# Substitutions in a minibinder for a plant cupin domain

The binder covers a surface of strands and loops, where aromatic side chains mix with charged ones, on an (S)-ureidoglycine aminohydrolase cupin domain-containing protein from flowering plants. All structures and effects on binding are computed, not measured.

Target: MSSSIGSLRFSPSFPLGPRITSRPSPKPLRVYARSDRPLEEIYNVRVERGVSRDRLEELGVERWSSWRSGRCRLPWDWHVDQQVYVVSGEVRVVPEGCRTGERFMRFVAGDLVRYPKWFEADLFFDGPYEERYRFRAYGDDDDDSR

Starting 72-residue binder: QVEILDSDNVTREQLVRFLRGRMAEQLEFVRESGSERYRQVVRNQLKRVVAAFPLHSSQESADSIADEVLAQ

Substitutions are always in the binder. Each variant is compared with the parent sequence, the best design up to that point.

## A52S and P54W

Do A52S and P54W disrupt association with the target? No, predicted association is promoted, and both join the parent sequence.

In helix 2, serine keeps alanine's contact with target P75 and gains a backbone hydrogen bond to target R73. In the following loop, proline only grazes R73 and tryptophan finds no steady partner. Binder F53 also gains contact with target L74. Neither substitution can be credited alone.

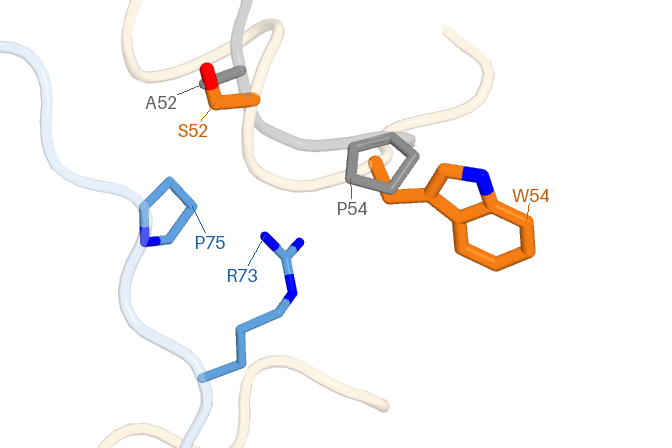
A52S and P54W by target R73 and P75, with old side chains gray, new ones orange and target residues blue. In every panel, a dashed line is a polar contact in that particular model; the description keeps to bonds found in a majority of the models.

## V2W

Hypothetically, would V2W make binding worse or better? Much worse, by prediction.

This N-terminal loop valine only brushes target R68, and with tryptophan the binder cannot be placed reliably. Bulk may be the problem, but so slight a contact explains little.

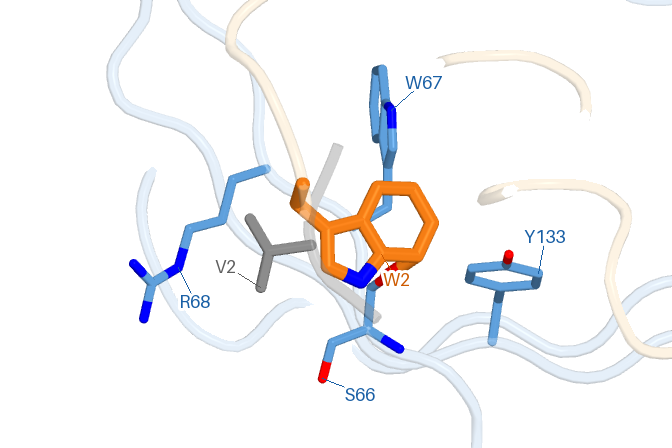
V2W near target S66, W67, R68 and Y133.

## Q45F

Does Q45F strengthen or weaken the modelled complex? It weakens it greatly, leaving the binding mode uncertain.

From helix 2, glutamine lies against target W78 and H79 and hydrogen-bonds to H79 and the D77 backbone. Phenylalanine cannot supply those bonds, which probably accounts for the loss.

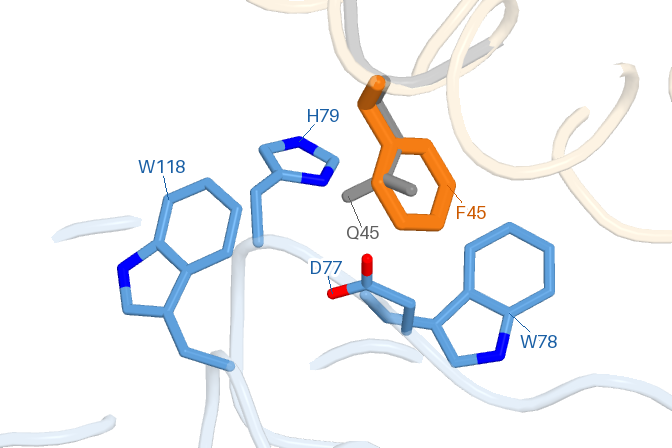
Q45F, laid onto the earlier pose, by target D77, W78 and H79.

## V49I

If the V49I variant were made, would it lose grip? No, its predicted grip would tighten greatly, and it becomes the parent sequence.

Both side chains rest against target W78 from helix 2, and isoleucine's extra carbon plausibly fills the space beside the ring better. Elsewhere, binder I4 gains contact with target S69, while binder F53 leaves target L74.

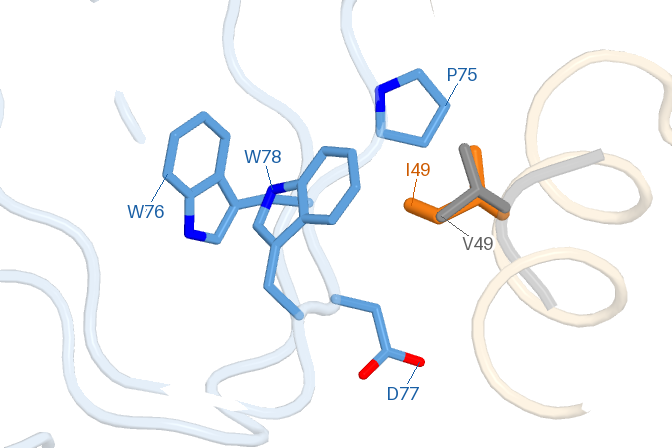
V49I beside target P75, W76, D77 and W78.

## R22Q

Is R22Q an upgrade over the parent sequence? No, it is a large predicted downgrade, with no dependable placement.

This helix 1 arginine nestles among target W76, W78, Y133 and F135, hydrogen-bonds to Q82 and forms a salt bridge with E131. Shorter, neutral glutamine probably lacks the reach and charge for this pocket.

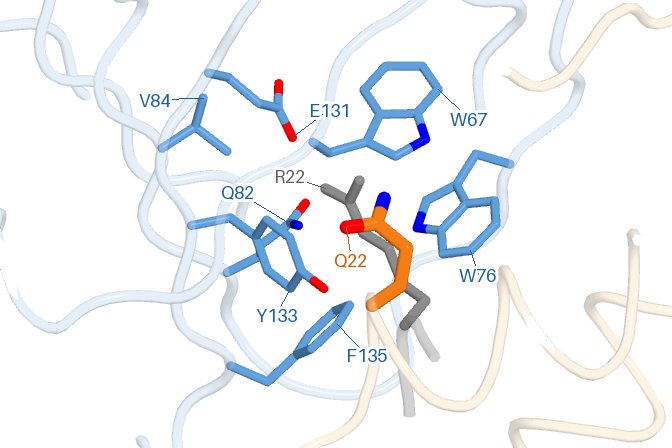
R22Q among target W76, Q82, E131, Y133 and F135.

## F18K

Does F18K disrupt association? Yes, predicted association is severely disrupted, and the binder's position becomes unclear.

The helix 1 phenylalanine sits against target W67 and L74. Lysine trades a flat ring for a flexible, charged chain, which likely suits this hydrophobic patch poorly.

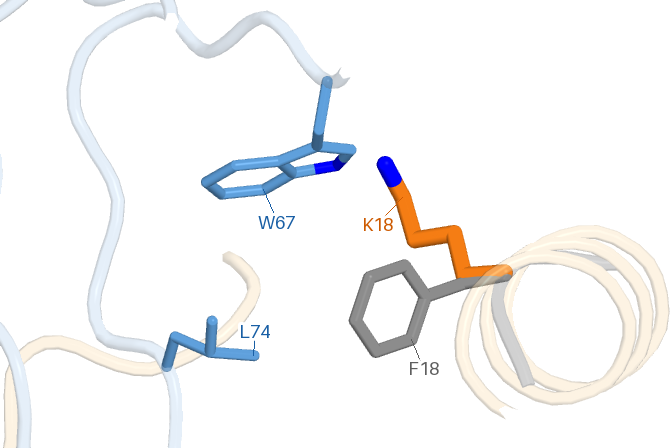
F18K, laid onto the earlier pose, by target W67 and L74.

## Y38L

Would Y38L make binding worse or better? Much worse, as modelled.

In helix 2, tyrosine touches target Y138 and hydrogen-bonds to target H79. Leucine keeps the Y138 contact but loses the bond, suggesting that hydrophobic contact alone is not enough here.

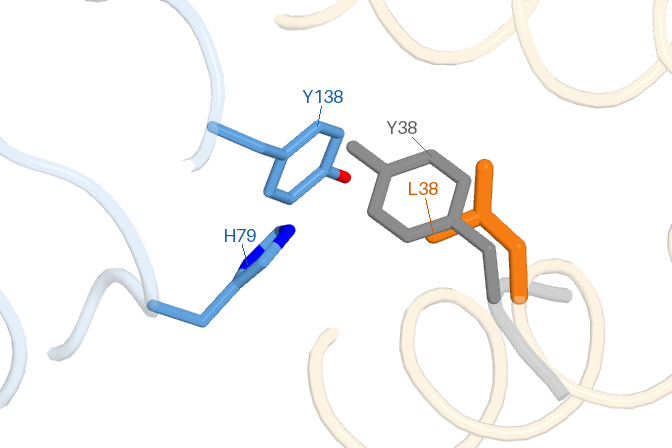
Y38L beside target H79 and Y138.

## F18V, R22A and E25F

Do F18V, R22A and E25F strengthen or weaken the complex? They weaken it sharply in the prediction, and no clear arrangement emerges.

All lie in helix 1. Valine offers target W67 and L74 less surface, alanine cannot reach target E131, and phenylalanine replaces a glutamate that only skims target F135. Losing the arginine could suffice, but the effects are not separated.

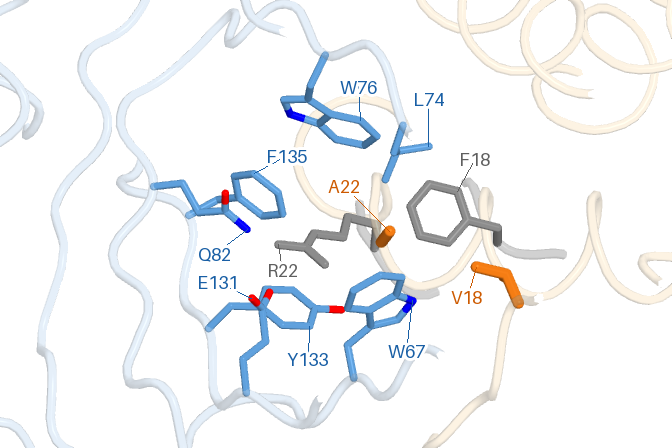
R22A and F18V near target W67, L74, W76, E131 and Y133.

## R22V

Would the R22V variant lose grip? Yes, its predicted grip would loosen greatly, with no trustworthy pose.

Short, nonpolar valine cannot replace arginine's bonds to target Q82 and E131. Since glutamine also fares badly, the pocket seems to need length and positive charge together.

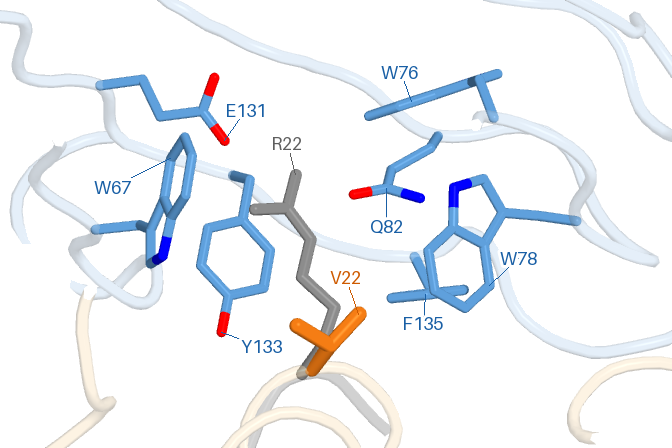
R22V, laid onto the earlier pose, among target W76, W78, Q82 and E131.

## E3Q and D6L

Are E3Q and D6L an upgrade? No, they are a steep computed downgrade, leaving placement in doubt.

In the N-terminal loop, binder E3 makes a backbone hydrogen bond to target W67, and binder D6 grazes target R71. Removing negative charge near the target's arginines may hurt, though these contacts do not settle the cause.

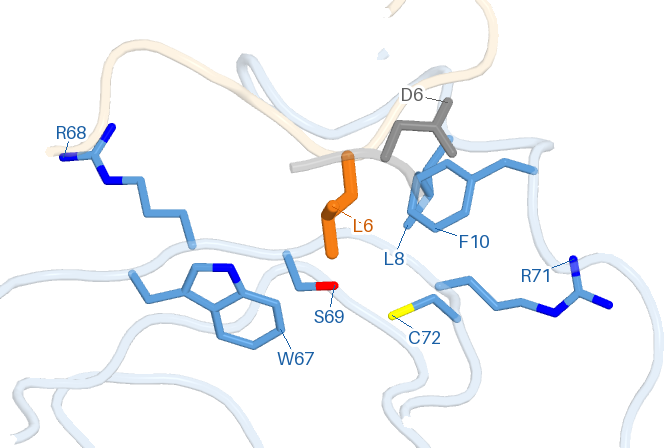
D6L near target W67, R68, S69, R71 and C72.

## Q45Y

Does Q45Y disrupt association? Yes, modelled association suffers heavily, and the binder finds no convincing position.

Tyrosine can hydrogen-bond, but its hydroxyl sits beyond a bulky ring. Together with Q45F, this suggests that target D77 and H79 need glutamine's slim, flexible amide.

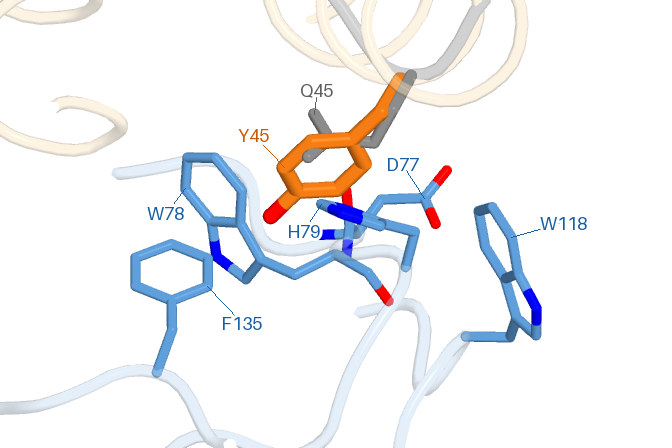
Q45Y, laid onto the earlier pose, by target D77, W78, H79 and W118.

## E3D and L5E

Would E3D and L5E make binding worse or better? Neither, by prediction, so the parent sequence stays.

The pose shifts. Aspartate 3 lies against target W67 and hydrogen-bonds to the R68 backbone. Glutamate 5 replaces leucine's faint contacts with a backbone bond to target R71, and binder I4 pairs with the R68 backbone. Losses may offset these gains: binder S7 leaves target R73, and binder Q45 loses its bond to target D77.

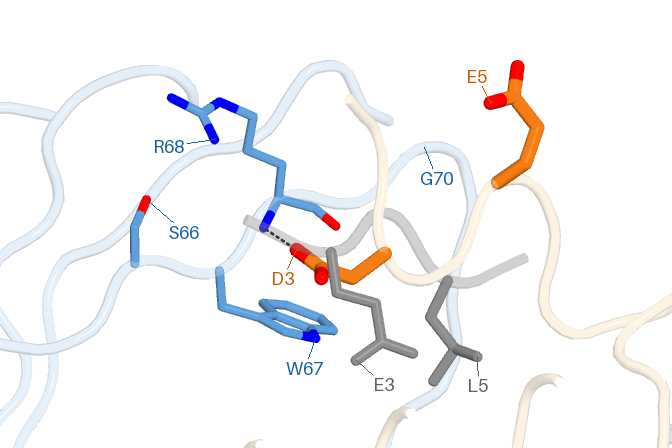
L5E and E3D by target S66, W67, R68 and G70, with the old binder laid onto the new pose.

## E3D, I4M and L5E

Do E3D, I4M and L5E strengthen or weaken the complex? They strengthen the predicted complex, and all three join the parent sequence.

Where isoleucine touches target R68 and S69, methionine lies against W67 and pairs its backbone with R68 and G70. Binder D3 again engages target W67 and R68, and binder E5 meets target G70. Binder D6 pairs with the target R71 backbone, and binder D8 forms a salt bridge with target R73.

Only I4M separates this variant from the previous one, so methionine makes the difference in this setting. Its unbranched chain may let the loop settle along the target's strand.

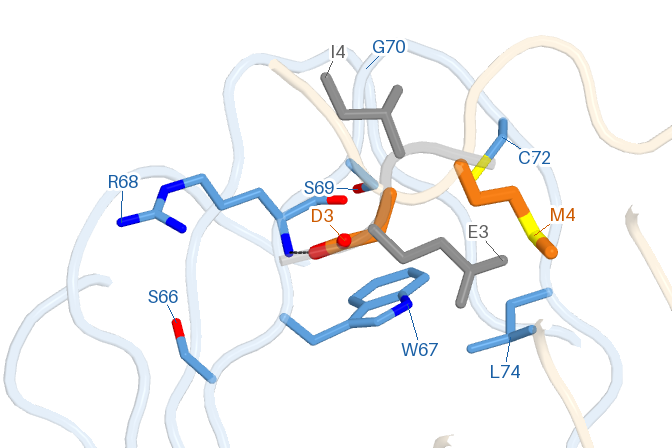
I4M and E3D along target W67, R68, S69 and G70.

## D8N, R48Q and F53L

Would a variant with D8N, R48Q and F53L lose grip? Yes, its expected grip would loosen greatly, and its pose is unresolved.

The loop aspartate forms a salt bridge with target R73, and the helix 2 arginine with target D77 and E120. Neutral amides cannot do this. Leucine also removes a loop ring that covers target L74 and P75. Any of these could contribute.

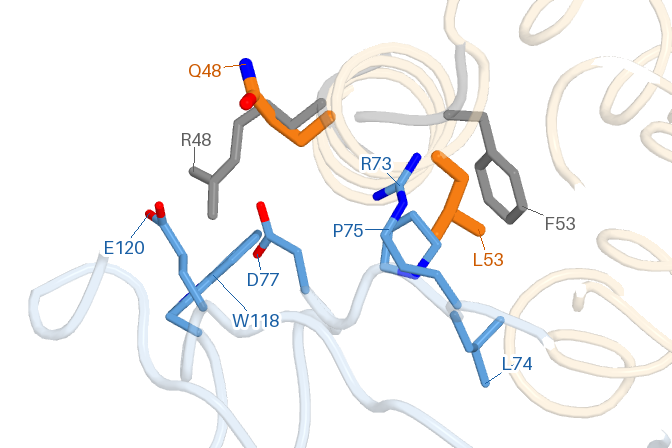
R48Q and F53L, laid onto the earlier pose, near target L74, P75, D77 and E120.

## E5S, R22V and V41L

Are E5S, R22V and V41L an upgrade? No, they are a major predicted downgrade, without a reliable binding mode.

Serine shortens the loop residue touching target G70, and leucine enlarges the helix 2 residue against target H79 and Y138. R22V is very damaging alone, so little can be learned about its companions.

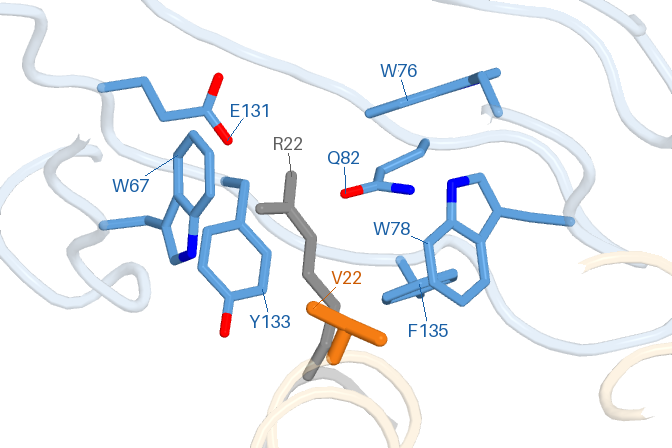
R22V, laid onto the earlier pose, by target W76, Q82, E131 and Y133.

## R22Q and S52N

Do R22Q and S52N disrupt association? Yes, computed association falls steeply, and the binder cannot be positioned with confidence.

Asparagine enlarges the helix 2 residue beside target R73 and P75. R22Q again removes the charge facing target E131, which probably masks any effect of S52N.

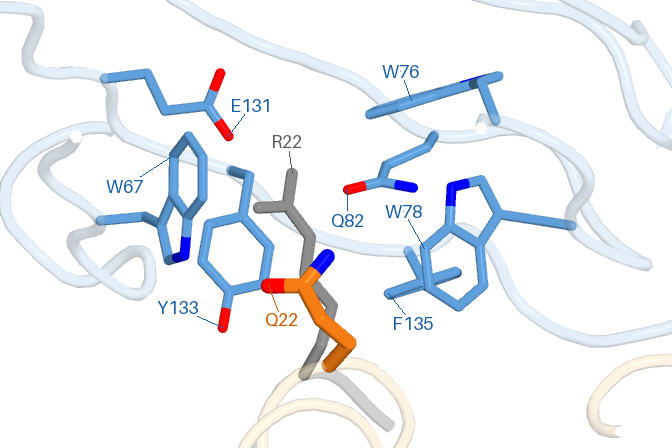
R22Q, laid onto the earlier pose, by target W78, Q82, E131 and F135.

## D8S

Would D8S make binding worse or better? Worse, in the model.

Serine loses the loop's salt bridge with target R73 and finds no lasting contact. The pose shifts and binder E5 leaves target G70, suggesting that the charge helps hold the loop in place.

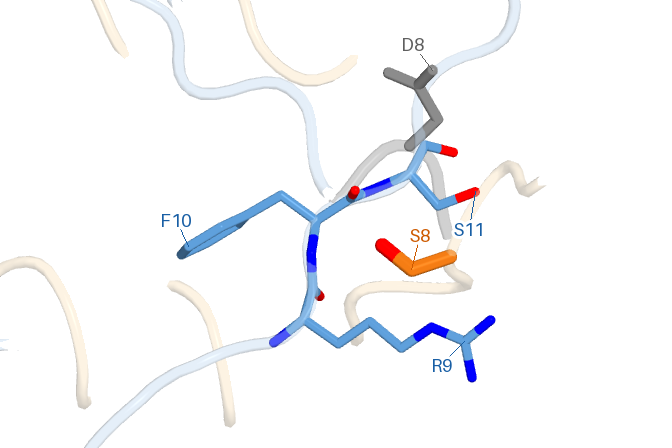
D8S near target R9, F10 and S11, with the old binder laid onto the new pose.

## What the target wants from a binder

The best design carries E3D, I4M, L5E, V49I, A52S and P54W. Its modelled interface is confident, and it is predicted to bind far better than the starting design.

Final binder: QVDMEDSDNVTREQLVRFLRGRMAEQLEFVRESGSERYRQVVRNQLKRIVASFWLHSSQESADSIADEVLAQ

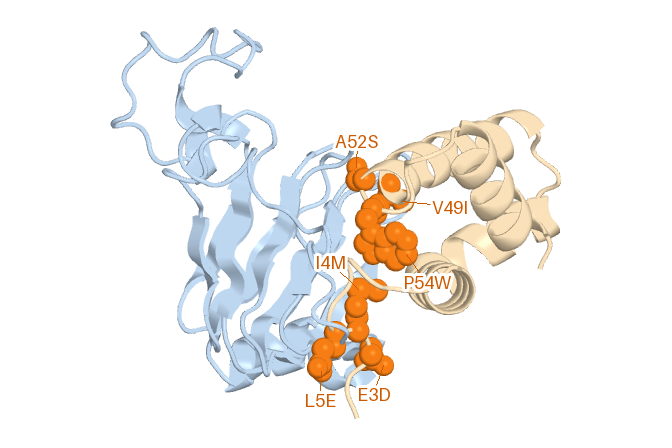
The final complex, with the target pale blue, the binder pale orange and side chains that differ from the start as orange spheres.

On helix 1, the predictions favor a long, positive arginine at binder position 22, reaching target E131 among aromatic rings, and phenylalanine at 18 against target W67 and L74. On helix 2, they favor hydrogen-bonding Y38 and Q45 at target H79, and hydrophobic I49 against target W78. Binder R48, S52 and F53 add salt bridges, a backbone bond and nonpolar contact, though none is tested alone.

In the N-terminal loop, they favor backbone pairing with target R68, G70 and R71, supported by binder M4 alongside D3 and E5, with acidic D8 facing target R73.

They argue against shortening and neutralizing binder R22, placing lysine at 18, leucine at 38, aromatic rings at 45 or tryptophan at 2, and removing the charge at 8.